# Fitting a nanobody to the strands of a Janus/Ocnus protein

A site built largely from β-strands poses two chemical problems. Its exposed backbone needs hydrogen-bond partners, and its nonpolar side chains need covering, so a binder must do both without crowding either. Here the target was a Janus/Ocnus family protein from Strongyloidea, possibly a single domain of it, and the binder was a nanobody. All structures and binding effects are computational predictions, with no experimental measurements behind them.

Target: MPLADVPDVDIDPSGTFKYILIKCTDNSTKEEKHIVRGYYKCHFHADVLKVAREAVGSAFKLKCVGGGRIKHDNAAKDILVYGYSQV

Starting nanobody: QVQLVESGGSLVQPGGSLRLSCAASGRTSSILAMGWFRQAPGKEREFVAAILWKVSLANYADSAKGRFTLSRDNTKNTVYLQMNSLKPDDTAVYYCAASRQFSLSSDESDYAYWGQGTQVTVSS

Numbering is sequential along each chain, without an antibody scheme.

At the start, the binder's CDR2 lay against target V9, H34, I35, V36 and I79. In CDR3, F102 nestled among target Y19, L21, V36 and Y84, while L104 paired its backbone with target V81. Framework K65 formed a salt bridge with target D78.

Each variant was made from the best design so far, called the reference, and compared with it. Edited positions always belong to the binder.

## R to E at position 100, S to E at position 103

These CDR3 edits, placed in the starting design, shifted predicted binding favorably. S103 had only grazed target V81, whereas E103 lay against V81, Y82 and Y84 and hydrogen-bonded to the backbone of G83 and Y84. Glutamate's reach plausibly let its carboxylate meet backbone NH groups. Position 100 had no steady contact either way.

Binder L32 also gained target Y84 and F102 gained a backbone hydrogen bond to Y19, while V55 lost H34. Both edits were carried forward.

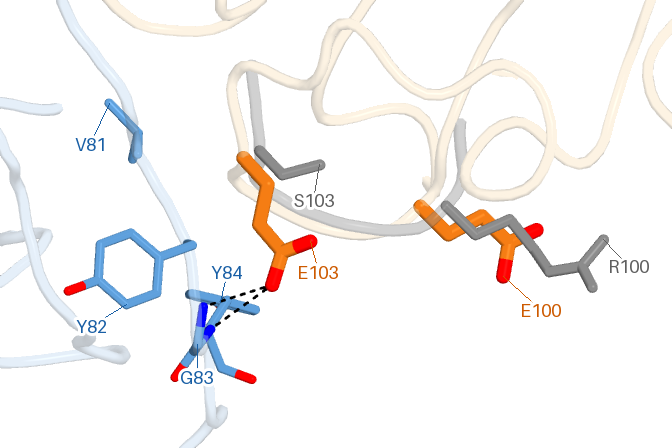
S to E at position 103 and R to E at position 100, with target V81, Y82, G83 and Y84; old side chains are gray, new ones orange and target residues blue. Here and below, any dashes link polar atoms that lie close in one sampled model; the text goes by what most predictions agree on, which may be fewer bonds.

## K to L at position 54, S to T at position 105

This pair is worth a look because it improved predicted binding. In CDR2, leucine kept lysine's contact with target H34 without the charge. In CDR3, T105 reached target L80, which serine had not steadily touched, probably thanks to its extra methyl group. Either edit may have helped, and both entered the reference.

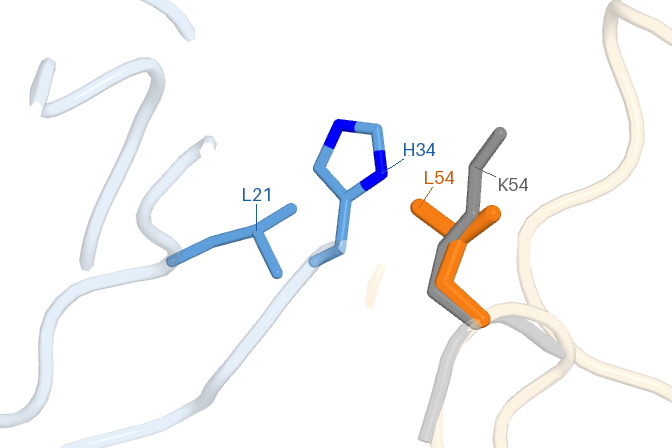
K to L at position 54, with target L21 and H34.

## L to P at position 57, L to I at position 104

Here the edits sharply lowered predicted binding, and no reliable pose emerged. L57 had covered target V9 and I79, and L104 had paired with V81. Proline restricts the backbone and isoleucine branches close to it, so either could have disturbed the fit. The reference stood.

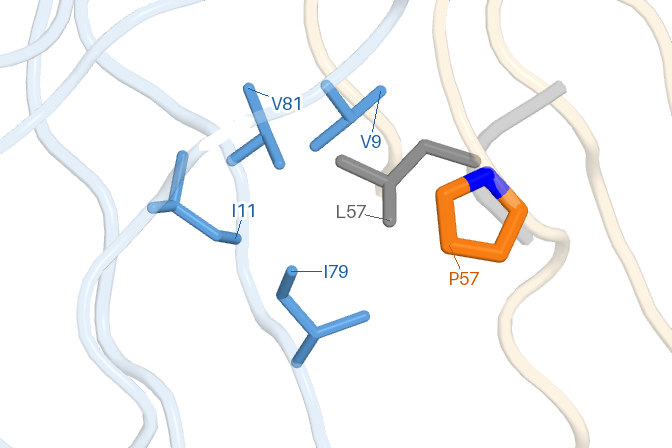
L to P at position 57, with target V9, I11, I79 and V81, the variant laid onto the earlier pose.

## S to D at position 29, S to P at position 106

Relative to the reference, predicted binding stayed about the same. Position 29 in CDR1 had no steady target contact before or after, and P106 in CDR3 merely brushed target L80. Both apparently lay too far out to matter much, and neither edit was kept.

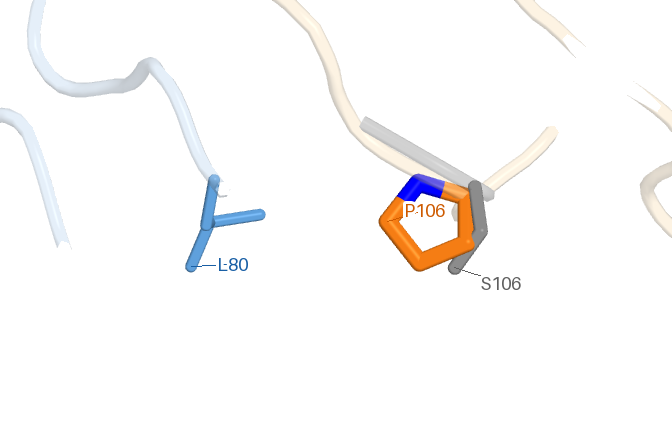
S to P at position 106, with target L80.

## N to I at position 59, E to W at position 103

Placed in the reference, these edits shifted predicted binding very unfavorably, leaving no dependable model of the complex. N59 had hydrogen-bonded to the backbone of target I79, and E103 to that of G83 and Y84. Isoleucine's side chain cannot hydrogen-bond and tryptophan has no carboxylate, so two polar anchors were probably lost together.

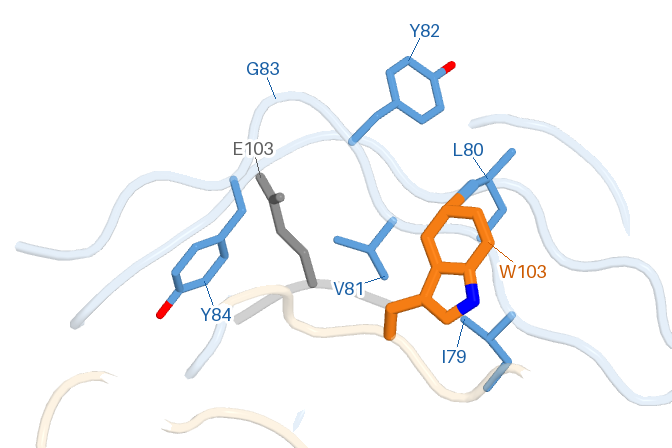
E to W at position 103, with target I79, L80, V81, Y82, G83 and Y84.

## L to F at position 54, N to K at position 59

These CDR2 edits deserve a look because they improved predicted binding. F54 stayed against target H34, offering an aromatic face to the histidine ring. K59 preserved asparagine's packing and backbone hydrogen bond at target I79.

The new contacts came from neighbors: binder V55 reached target D8, and L57 reached I11. The loop may have settled more snugly, though neither edit can be credited alone. This variant became the reference.

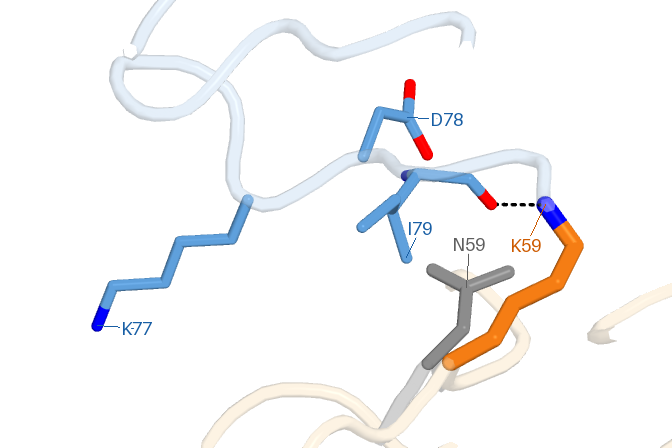
N to K at position 59, with target K77, D78 and I79.

## V to L at position 55, F to L at position 102

Here predicted binding fell steeply, and the binder could not be placed with confidence. V55 had fitted against target D8, V9 and V36, and F102 among Y19, L21, V36 and Y84. Leucine may have been too long for the first spot, too small for the second, or both.

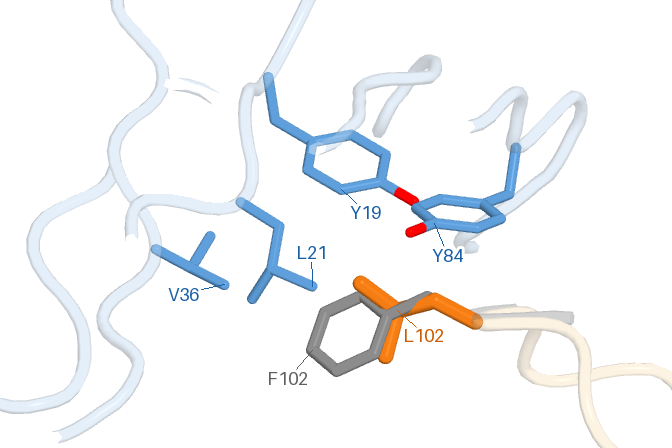
F to L at position 102, with target Y19, L21, V36 and Y84.

## V to K at position 55, Q to V at position 101

For this pair, predicted binding deteriorated badly, with no trustworthy pose. Lysine might seem a partner for target D8, but it also brought a long, charged side chain to where valine had covered V9 and V36. Meanwhile, shortening Q101 in CDR3 may have cost its contact with target Y84.

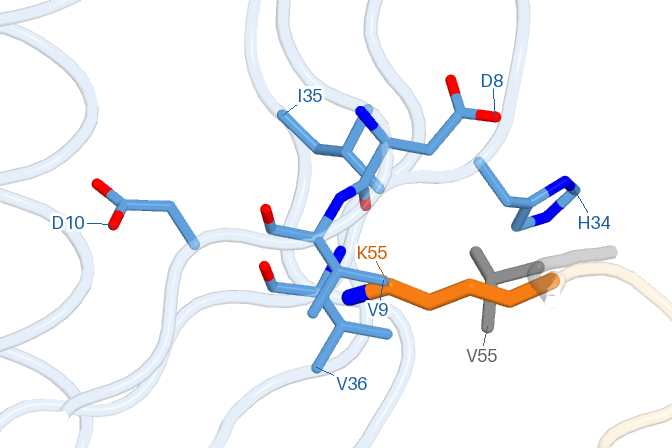
V to K at position 55, with target D8, V9, D10, H34, I35 and V36, the variant laid onto the earlier pose.

## F to W at position 54, E to D at position 103

Introduced into the reference, these edits moved predicted binding far in the unfavorable direction. The pose shifted, and W54 lay against target K63 and C64 instead of H34. D103 held none of glutamate's contacts, while binder Q101 lost target Y84 and T105 lost L80. Aspartate's shorter reach, tryptophan's bulk or both could have displaced the binder.

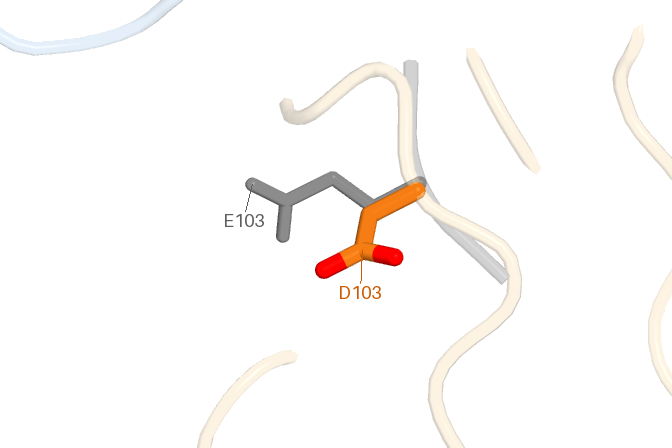
E to D at position 103, with the old binder laid onto the new pose and no target residue close enough to draw.

## L to V at position 32, L to M at position 104

This variant merits attention because it greatly impaired predicted binding. In CDR1, the shorter V32 no longer reached target Y84, although M104 retained both packing and backbone pairing with V81.

Binder L52 gained target V81, but L57 lost I11. The salt bridge to target D78 passed from binder K65 to K59, and binder D62 no longer sat near that like charge. Small edits had apparently rearranged distant contacts.

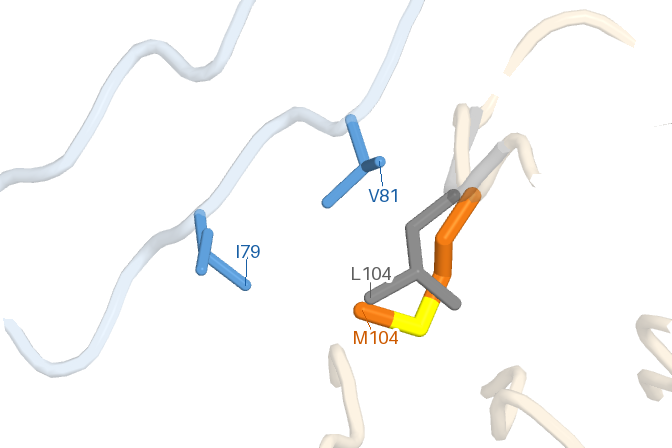
L to M at position 104, with target I79 and V81.

## L to I at position 104, T to E at position 105

Here the expected binding dropped sharply. I104 lost the pairing with target V81, and E105 lost L80. CDR2 loosened too, giving up contacts with target D8 and I11 and the hydrogen bond to I79. Branching next to the paired backbone, or a charge facing leucine, may have unseated the CDR3 segment.

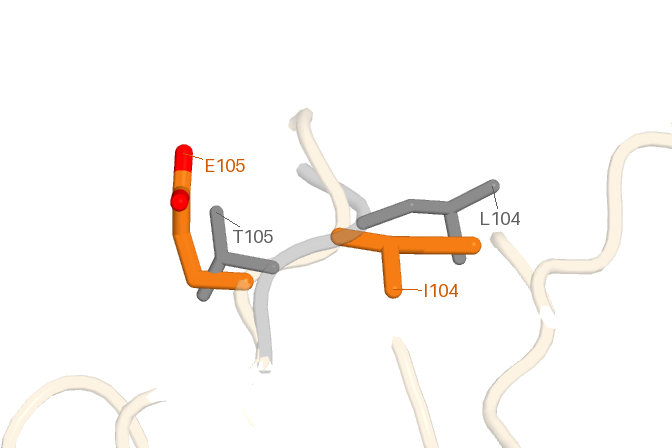
L to I at position 104 and T to E at position 105, with the old binder laid onto the new pose and no target residue close enough to draw.

## F to R at position 54, Q to L at position 101

Against the reference, predicted binding deteriorated greatly. R54 still lay against target H34, while L101 only skimmed Y84, on which glutamine had rested. Arginine also restored a positive charge beside the histidine. These modest contact changes do not explain so large a loss.

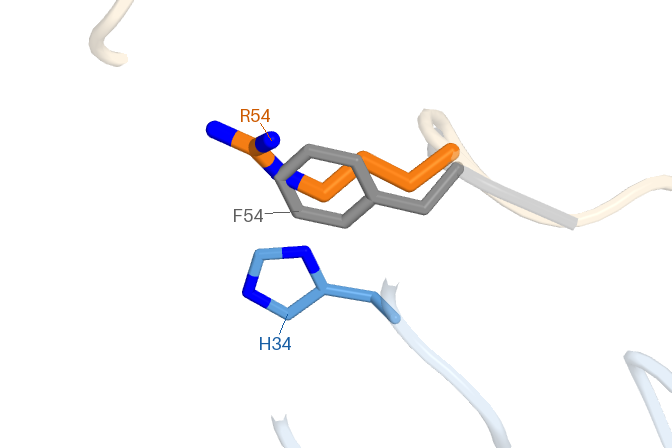
F to R at position 54, with target H34.

## E to L at position 103, T to K at position 105

These edits, placed in the reference, shifted predicted binding unfavorably. K105 kept the contact with target L80, but L103 only grazed V81, losing the packing on Y82 and Y84 and the hydrogen bonds to G83 and Y84. Binder Q101 also left Y84. The missing carboxylate is the likelier cause, though it was not tested alone.

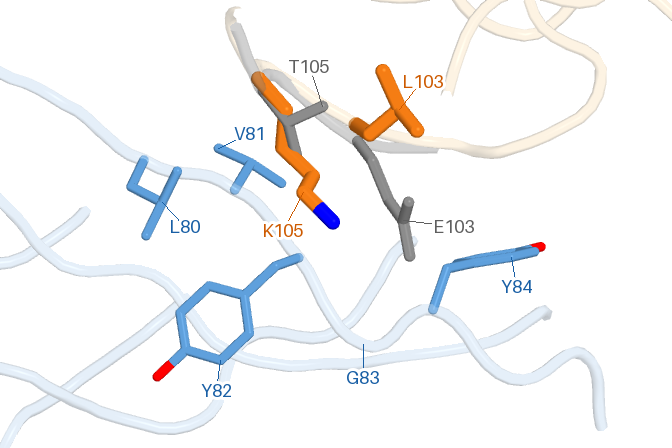
E to L at position 103 and T to K at position 105, with target L80, V81, Y82, G83 and Y84.

## F to L at position 54, A to L at position 58

This CDR2 pair is instructive because it severely impaired predicted binding. L54 touched target H34 and V36, but L58 lost alanine's light contact with I79. In the shifted pose, binder S29 and L32 met target H34 and L52 met V81, while L32 left Y84 and V55 left D8 and V36. An earlier reference had accommodated L54, so suspicion falls more on the added bulk at 58.

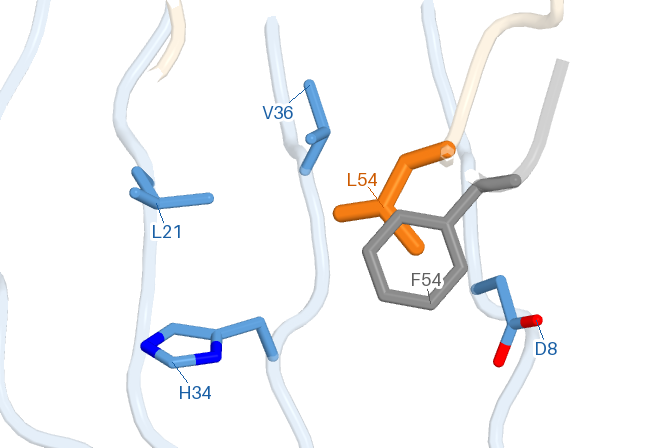
F to L at position 54, with target D8, L21, H34 and V36, the old binder laid onto the new pose.

## L to F at position 32, V to M at position 55

Here both enlargements together lowered predicted binding steeply. F32 met target L21 instead of Y84, and M55 kept V9 and V36 but lost D8. The pose moved, bringing binder L52 and F102 onto target V81 while pulling L57 off I11 and K59 off I79. The larger side chains may have pushed CDR2 out of register.

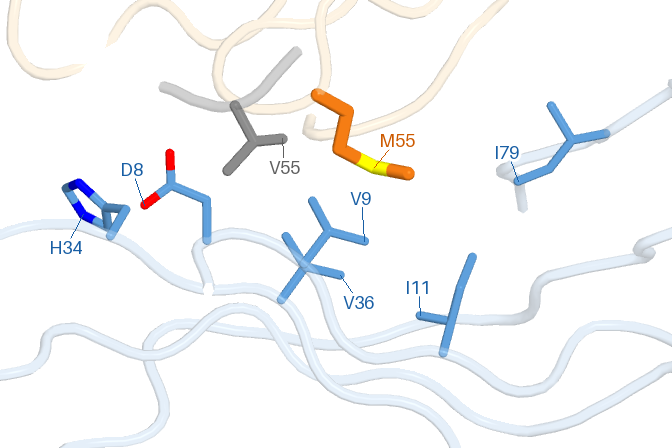
V to M at position 55, with target D8, V9, I11, H34, V36 and I79.

## L to M at position 32, F to Y at position 102

For these edits, predicted binding deteriorated drastically, and the pose was too uncertain to read. L32 and F102 had both rested on target Y84. Tyrosine's hydroxyl may have lacked room or a partner near target L21 and V36, but the flexible methionine could also have contributed.

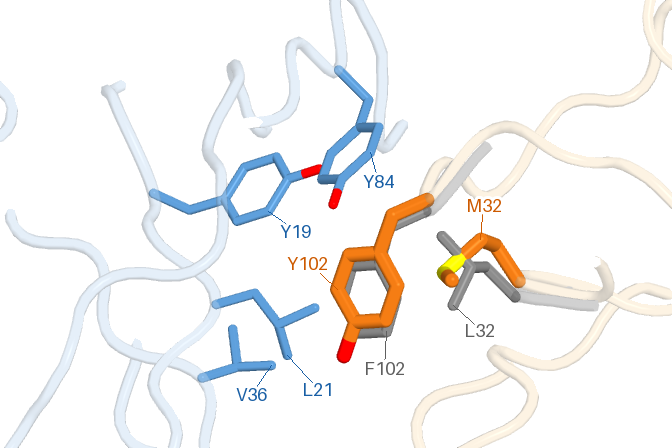
F to Y at position 102 and L to M at position 32, with target Y19, L21, V36 and Y84, the variant laid onto the earlier pose.

## F to I at position 54, L to I at position 104

Placed in the reference, the two isoleucines shifted predicted binding very unfavorably. I54 added target D8 and V36 to its H34 contact, but I104 lost V81. As the pose shifted, binder F102 gained V81, L32 traded Y84 for H34, and V55 left D8 and V36. Every variant containing I104 did much worse in the predictions, which implicates it without isolating it.

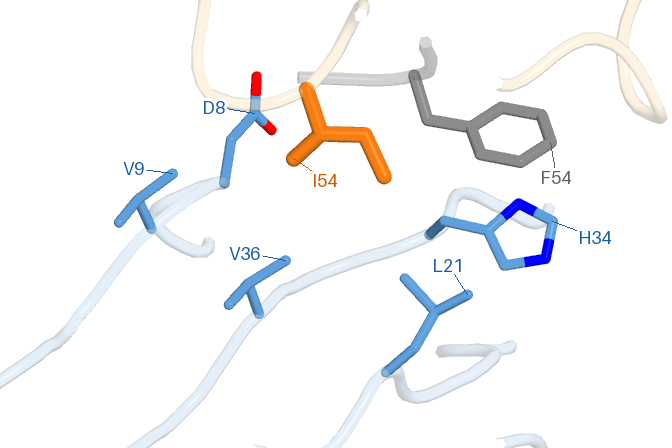
F to I at position 54, with target D8, V9, L21, H34 and V36.

## What this target wants from a binder

The best design carried F54, K59, E100, E103 and T105. Its predicted binding was far better than the start's, and its interface was modelled with confidence.

Final nanobody: QVQLVESGGSLVQPGGSLRLSCAASGRTSSILAMGWFRQAPGKEREFVAAILWFVSLAKYADSAKGRFTLSRDNTKNTVYLQMNSLKPDDTAVYYCAASEQFELTSDESDYAYWGQGTQVTVSS

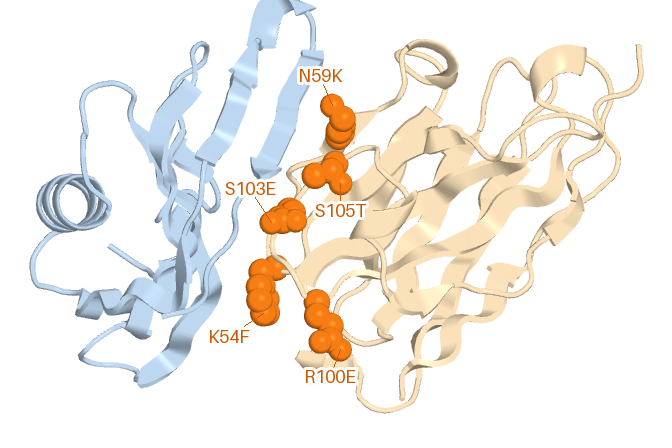
The final complex, with the target pale blue, the binder pale orange and side chains that differ from the start as orange spheres.

In CDR3, the predictions favor phenylalanine at 102 among target Y19, L21, V36 and Y84, glutamate at 103 reaching the backbone of G83 and Y84, and leucine at 104 pairing with V81. Threonine at 105 covers target L80, while binder L32 and Q101 rest on Y84.

In CDR2, they favor phenylalanine at 54 against target H34, compact valine at 55, leucine at 57 over I11 and I79, and a hydrogen-bond donor such as lysine at 59. Framework K65 supplies the salt bridge to target D78 and hydrogen bonds to the backbone of A76 and K77.

Because edits came in pairs, the warnings are provisional. The predictions argue against added bulk at binder positions 55 and 58, proline at 57, isoleucine at 104, and replacing L32, F102 or E103. Above all, they favor side chains that fit while preserving the hydrogen bonds to the target's backbone.